Interviewer: The target is gluconokinase from Actinomycetota: MPVVIVVMGATGTGKSTLAAALATSLAWEFQEGDDLHPASNIAKMAAGEALSDDDREPWLDRISAWIETRLQTQLPAVITCSALKRQYRDRLAAAGVAFVHLNPDRETIANRLAQRTGHFMDASLLESQLELLEPLASDEVGLVVDGNEQTGPLAASVIGRLGLTVKR

The starting binder is a nanobody: QVQLQESGGGLVQAGGSLRLSCAASGSSLYSYITGWYRQAPGKQRELVAVIFGDTIYVADSVKGRFTISRDNAKNTVYLQMDSLRPEDTAVYYCNALPADFYSARYWGQGTQVTVSS

A model of the two together, with the target as the first chain:
Amino acid sequence: MPVVIVVMGATGTGKSTLAAALATSLAWEFQEGDDLHPASNIAKMAAGEALSDDDREPWLDRISAWIETRLQTQLPAVITCSALKRQYRDRLAAAGVAFVHLNPDRETIANRLAQRTGHFMDASLLESQLELLEPLASDEVGLVVDGNEQTGPLAASVIGRLGLTVKR
Amino acid sequence: QVQLQESGGGLVQAGGSLRLSCAASGSSLYSYITGWYRQAPGKQRELVAVIFGDTIYVADSVKGRFTISRDNAKNTVYLQMDSLRPEDTAVYYCNALPADFYSARYWGQGTQVTVSS
């Protein structure tokens, strides 16, 4: 059974909402992976630049260290991380870690982003994220879940499929 | 939806101070990368300072002179500008970028800062 759940997926998939619901239902700690970005990454994104793999290294190091602390102390938690490429997931993977890939279709992602911004998101920005996505391989520990479903039933499904028990 | 309103610009002599304010409505700025950008005549807009959660970045050109802060209760981000120089003359813009990094940014209308020698 996992000790750490990594909720992953492209921008606009609802990762934080699902992760928070999972953490609440399990009585586990919740961590936003984006909060672990170094200041230099925040500055680069603020300048309108995409992060390179070199930029992601120190961020992934921080996430990996945070996960390792949870595994060593057996204090279970849920963390968000887009983790779109296999190489990023390999940095985070360990015994006791499971990935949950929140995978709504493109129309659902576009609608959610438009609601948040009040304008339709540029399709090229969404498409570039989806082109980076490398699906979970059969040798990776994790689940792909239908991101078109409501959060409550979706969280219950994830908990059941991971063999975990609600602690409310 | 975030709407941003800048204030606090004006004319100041070199060595002086100004405090810019960016008041937001619609959503809490805590979860946005929020900060200040400036554009001098004939130059590209450049990043001055941003705050995201508890993380702060200040551009090297103004480090030690400019300080960014946020008041969560007022949903307002401030730029304290000290030891102003004529080269700080620019239109200063507030901007909020949702944390997902790919959504549209929200810009204020800008406030002019003019530093006379």
């Amino acid at each position: 059974m996992p000790v750490v759940i990594v909720v992953m997926g492209a921008t606009g998939t609802g990762k934080s909402t699902l992760a928070a619901a999972l953490a609440t239902s399990l009585a586990w700690e919740f961590q936003e992976g984006d909060d672990l970005h170094p200041a230099s990454n925040i500055a680069k994104m603020a300048a309108g630049e995409a992060l390179s793999d070199d930029d992601r290294e120190p961020w992934l190091d921080r996430i990996s260290a945070w996960i390792e602390t949870r595994l060593q102390t057996q204090l279970p938690a849920v963390i968000t991380c887009s983790a779109l490429k296999r190489q990023y997931r390999d940095r985070l993977a360990a015994a006791g870690v499971a990935f949950v890939h929140l995978n709504p279709d493109r129309e659902t992602i576009a609608n959610r982003l438009a609601q948040r911004t009040g304008h339709f998101m540029d399709a090229s920005l969404l498409e570039s994220q989806l082109e980076l996505l490398e699906p979970l391989a059969s040798d990776e520990v994790g689940l792909v879940v239908d991101g078109n479903e409501q959060t409550g039933p979706l969280a219950a499904s994830v908990i059941g499929r991971l063999g975990l028990t609600v602690k409310r | 939806q975030v709407q941003l309103q800048e204030s606090g610009g004006g004319l100041v002599q070199a060595g002086g101070s100004l405090r810019l304010s960016c008041a937001a409505s619609g959503s809490s700025l805590y979860s946005y990368i929020t900060g200040w950008y400036r554009q001098a005549p004939g130059k590209q807009r450049e990043l001055v300072a941003v705050i995201f959660g508890d993380t702060i970045y200040v551009a090297d050109s103004v480090k030690g002179r400019f300080t960014i802060s946020r008041d969560n209760a007022k949903n307002t981000v401030y730029l304290q500008m000290d030891s102003l120089r004529p080269e700080d003359t620019a239109v200063y813009y507030c901007n909020a970028l949702p944390a997902d990094f790919y959504s549209a940014r929200y810009w204020g209308q800008g406030t002019q800062v003019t530093v006379s020698s």

How does it sit?

Designer: Mostly against the target's alanine-rich helix, A39 to A47. Numbering runs sequentially along each chain, without an antibody scheme. The binder's CDR2 and nearby framework cover that helix, with Y37 and CDR3's R105 hydrogen-bonding to the backbone of target A46. Binder D100 forms a salt bridge with target R116. Every structure and outcome here is computed, not measured.

Interviewer: We compare each trial with the best binder so far, the reference. Does L97K/F101Y improve recognition of the target?

Designer: No, predicted recognition is essentially unaffected. Binder K97 sits more closely against target M45 and A46, while position 101 trades target M45 for the G48 to A50 loop. Binder L47 and V50 lose target A46, so gains and losses may cancel. The start remains the reference.

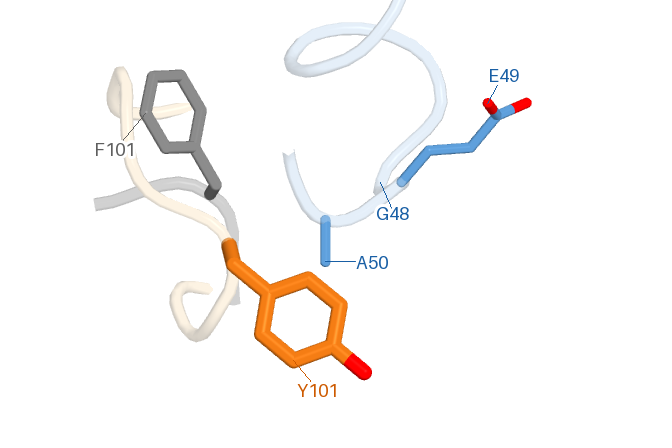
F101Y near target G48, E49 and A50, with the old binder laid onto the new pose, the old side chain gray, the new orange and target residues blue. The close-ups each come from a single predicted structure, whose polar contacts are dashed; only those that persist from model to model count as bonds in the text.

Interviewer: How would Y57M change the interaction?

Designer: It is predicted to weaken it greatly. The binder's tyrosine rests on target A43, and with methionine no reliable binding arrangement emerges. A flexible, unbranched side chain may support this shallow contact poorly.

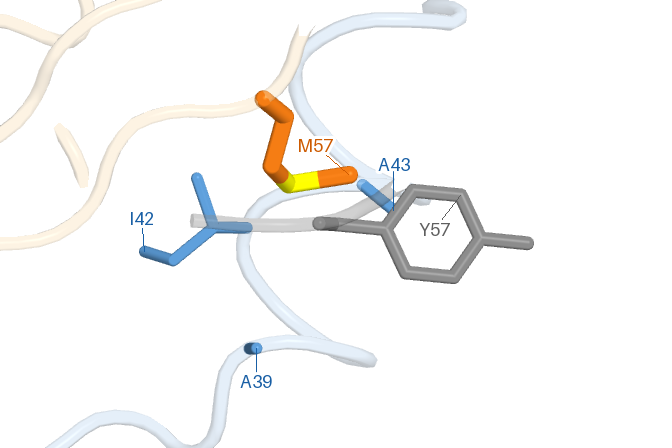
Y57M beside target A39, I42 and A43.

Interviewer: Is V50M/F52I/Y102S/R105M an upgrade?

Designer: No, a large predicted downgrade, with no convincing placement. In the reference, binder V50 and R105 engage target A46, F52 covers target D34 and I42, and Y102 meets target T11 and Q129. With all four altered, no single mutation can be blamed.

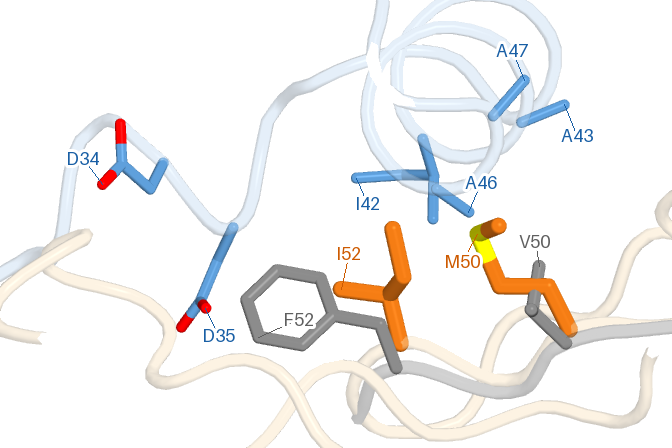
V50M/F52I laid onto the earlier pose, near target D34, D35, I42, A43, A46 and A47.

Interviewer: Would G53S count as affinity-maturing?

Designer: Yes, it matures predicted affinity and becomes the reference. Glycine made no lasting contact, whereas serine reaches from CDR2 to target D35. Binder F101 also picks up target A50. A small hydroxyl side chain plausibly suits the aspartate.

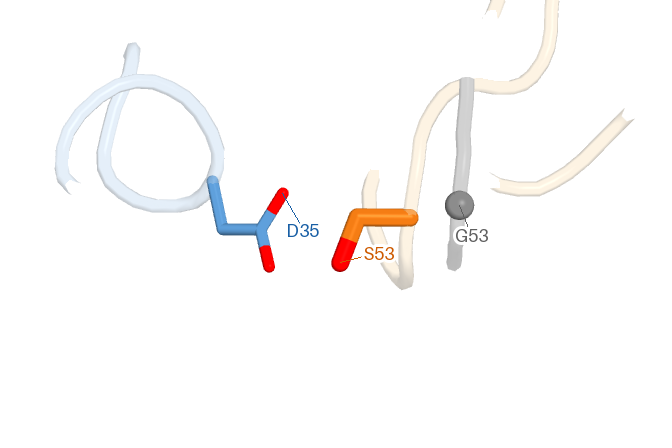
G53S beside target D35.

Interviewer: Would A99L/Y102I bind more weakly than the reference, or more strongly?

Designer: More strongly, the prediction says, so both CDR3 mutations carry forward. Binder L99 rests against target D34, which alanine only grazed. Position 102 moves from target T11, L125 and Q129 to the hydrophobic L113, M121 and L126, and binder S53 gains a hydrogen bond to target D35. Better nonpolar packing may explain the gain, though neither mutation is isolated.

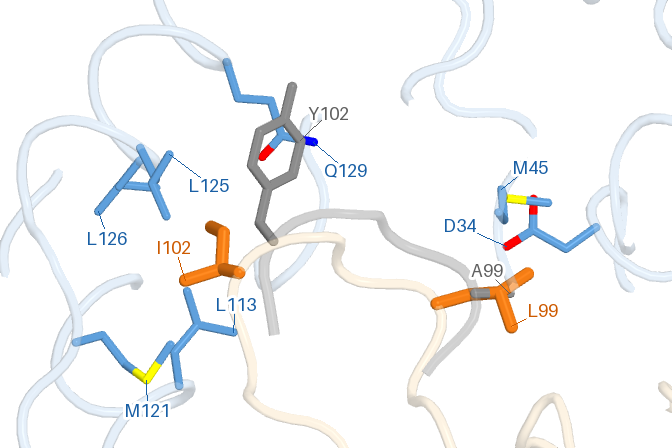
A99L/Y102I among target D34, L113, M121, L125, L126 and Q129.

Interviewer: Does F101L confer better recognition?

Designer: No, modelled recognition is about the same, and the reference stands. Binder F101 now only brushes target L125 and Q129, and leucine merely brushes target M45, so little seems to be at stake.

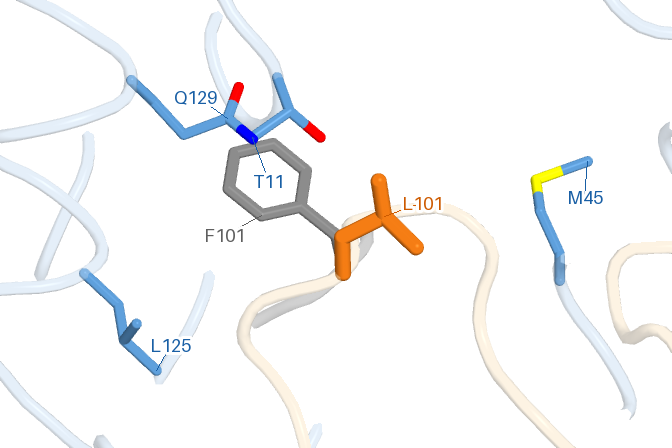
F101L near target T11, M45, L125 and Q129.

Interviewer: What would Y30G/F52S do to the interaction?

Designer: It would be expected to weaken it sharply, leaving no dependable pose. Binder Y30, in CDR1, hardly reached target D35, while F52 lay against target D34 and I42. Losing the ring at 52 is the likelier cause, although glycine could also loosen CDR1.

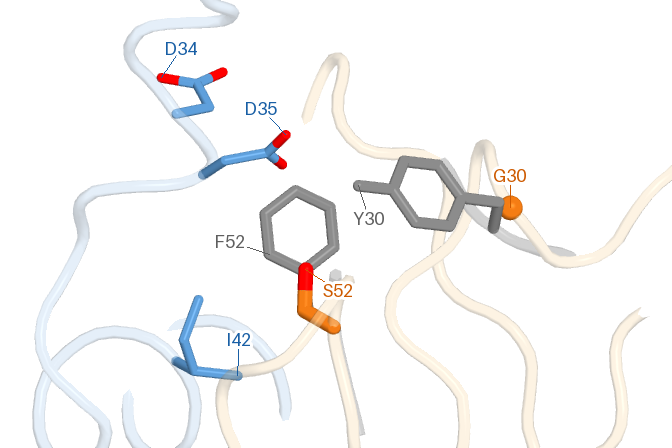
Y30G/F52S near target D34, D35 and I42.

Interviewer: Is F52R/Y57H/F101Y/R105F an upgrade?

Designer: No, a steep computed downgrade, and the binder cannot be placed with confidence. Its F101 was peripheral, but the other mutations replace the rings on target D34, I42 and A43 and the arginine bonded to target A46. Any of those could matter.

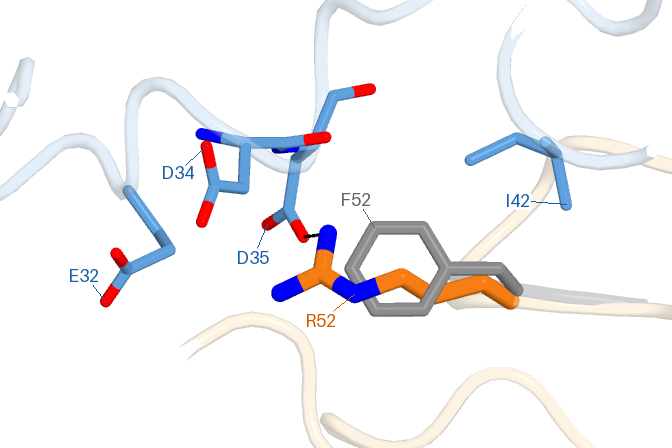
F52R near target E32, D34, D35 and I42.

Interviewer: Would T55I/A104P mature affinity?

Designer: No, predicted affinity stays flat, and neither is kept. Binder I55 retains threonine's contacts with target A39 and I42 and adds target H37. Binder P104 settles against target H119, which alanine skimmed. The contacts don't explain why this brings no gain.

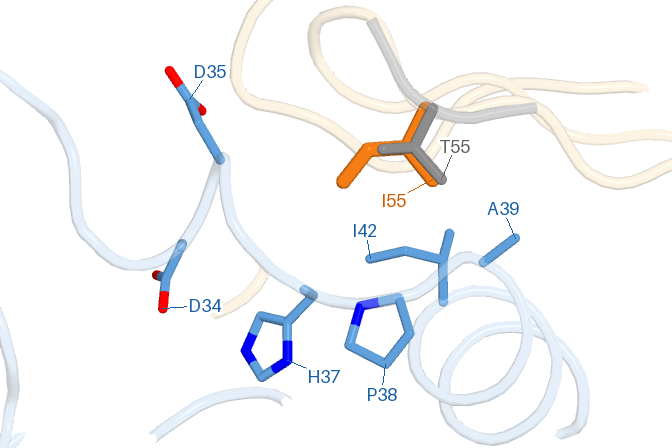
T55I beside target H37, P38, A39 and I42.

Interviewer: Would Y30E/S53F/Y57L/Y106R bind more weakly or more strongly?

Designer: Far more weakly, by prediction, in a shifted pose. Binder F53 lies against acidic target E32, D34 and D35 without serine's hydrogen bond, and E30 loses a faint contact with target D35. Target R116 loses both its backbone hydrogen bond with binder Y106 and its salt bridge with binder D100. Binder L57 keeps target A43 and adds I42, but the lost polar interactions probably outweigh new packing.

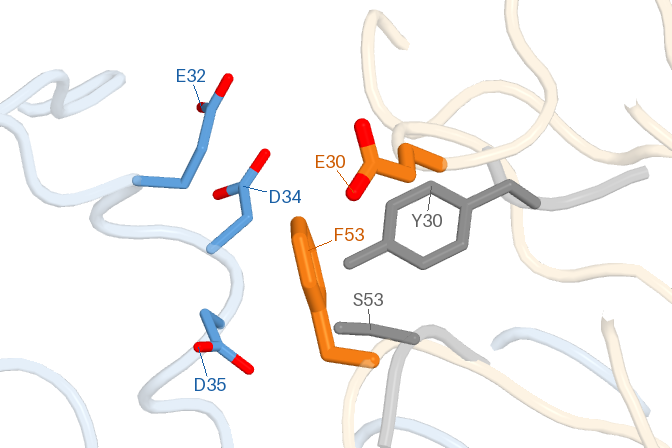
Y30E/S53F near target E32, D34 and D35.

Interviewer: Does V50P/I56T improve recognition?

Designer: No, computed recognition holds level, so the reference stays. Binder P50 keeps target A46 and adds I42, while binder I33 leaves target I42 for A46, apparently an even exchange. Position 56 scarcely meets target A39 either way.

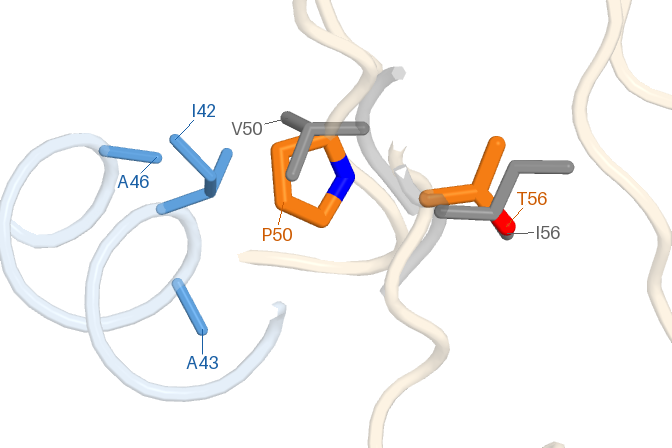
V50P/I56T near target I42, A43 and A46.

Interviewer: How would F52Y alter the interaction?

Designer: It likely wouldn't change its predicted strength, and it isn't adopted here. The ring stays on target D34 and I42, and tyrosine adds a hydrogen bond to target D35. That bond may only repay the cost of displacing water.

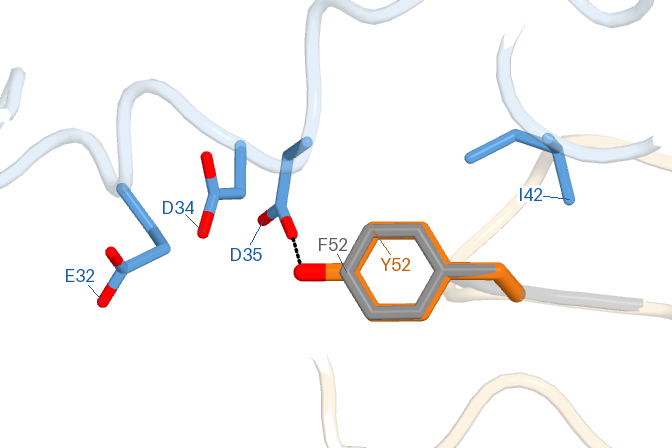
F52Y beside target E32, D34, D35 and I42.

Interviewer: Is Y57V/D100N an upgrade?

Designer: No, more of a predicted sidegrade, and it isn't kept. Binder N100 loses the salt bridge to target R116, while V57 spreads from target A43 to A39 and I42 as well. The pose shifts, and binder Y30 gains a hydrogen bond to target D35, which may compensate. So neither original residue is indispensable in every setting.

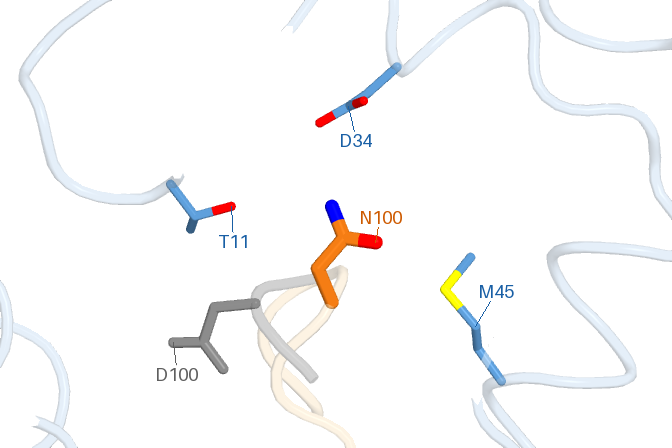
D100N near target T11, D34 and M45, with the old binder laid onto the new pose.

Interviewer: Would F52Y/L97F/F101L/A104F be affinity-maturing?

Designer: Yes, modelled affinity matures, and all four enter the reference. Binder Y52 keeps target D34 and I42. In CDR3, glancing contacts give way to packing: F97 on target M45 and A46, L101 on target L113, and F104 on target T117 and H119. Binder D100 also gains a hydrogen bond to target T11. F52Y and F101L were each neutral alone, which points to the new phenylalanines or to the combination.

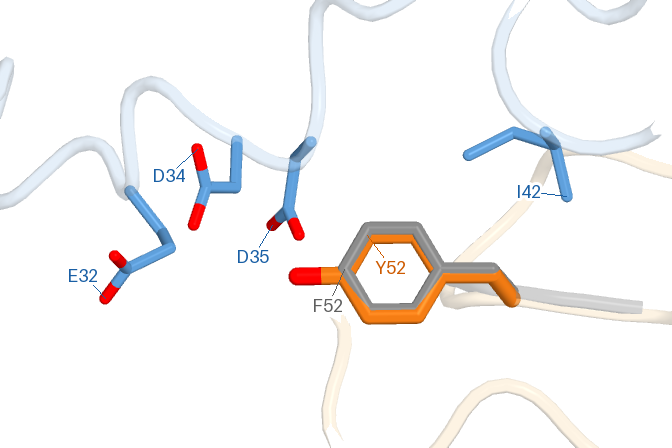
F52Y with target E32, D34, D35 and I42.

Interviewer: Would reverting with Y52F make binding weaker or stronger?

Designer: Probably neither, as the predictions are roughly equal, so tyrosine stays. Both rings cover target D34 and I42, again suggesting that the hydroxyl adds little.

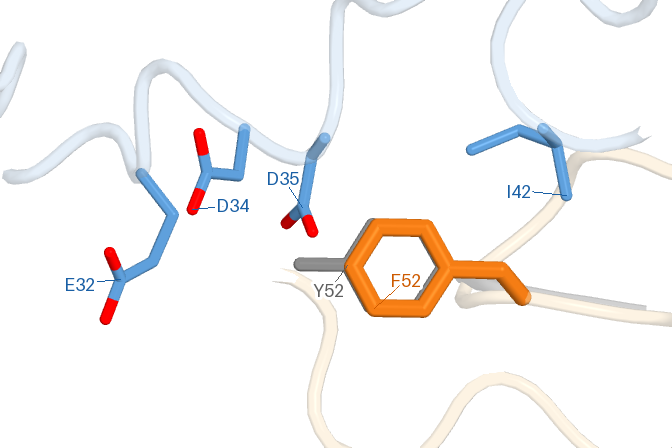
Y52F beside target E32, D34, D35 and I42.

Interviewer: Does Y32L/L101I improve recognition?

Designer: No, predicted recognition is much the same, and neither is retained. Binder position 32 gives up a marginal contact with target R116, and 101 moves from target L113 to M121, perhaps an equivalent hydrophobic partner. Binder L47 gains target A43, while Y106 loses a hydrogen bond to the backbone of target T117.

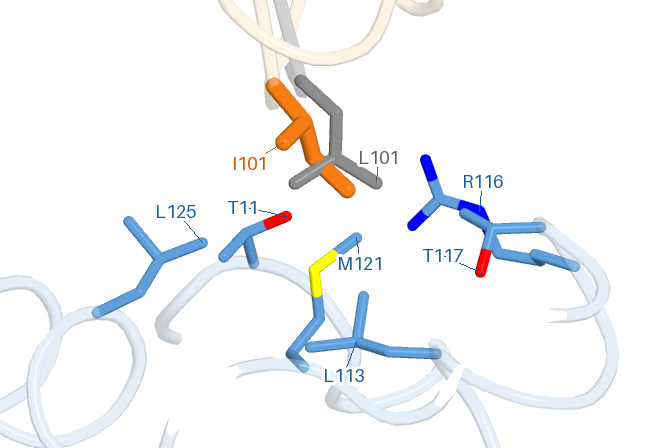
L101I among target T11, L113, R116, T117, M121 and L125.

Interviewer: Which design is best overall?

Designer: The one carrying F52Y/G53S/L97F/A99L/F101L/Y102I/A104F: QVQLQESGGGLVQAGGSLRLSCAASGSSLYSYITGWYRQAPGKQRELVAVIYSDTIYVADSVKGRFTISRDNAKNTVYLQMDSLRPEDTAVYYCNAFPLDLISFRYWGQGTQVTVSS

It is predicted to be far better than the start, with a confidently modelled interface.

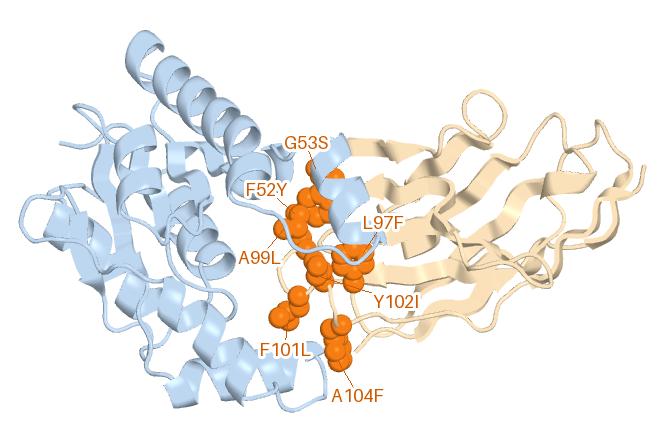
The final complex, with the target pale blue, the binder pale orange and side chains that differ from the start as orange spheres.

Interviewer: What does this target want from a binder?

Designer: The predictions favor nonpolar cover for target I42, A43, M45 and A46, supplied by binder I33, L47, V50 and Y57, with Y37 and R105 hydrogen-bonding to the helix backbone. Beside target D34 and D35, they favor phenylalanine or tyrosine at binder position 52 and a small hydrogen-bond donor at 53. In CDR3, they favor hydrophobic side chains at 97, 99, 101, 102 and 104, though those gains came in groups, with D100 pairing with target R116.

They argue against methionine at binder position 57. Removing the ring at 52 or adding bulk at 53 also looks risky, though both appeared only alongside other mutations. Extra contacts alone often leave predicted binding unchanged.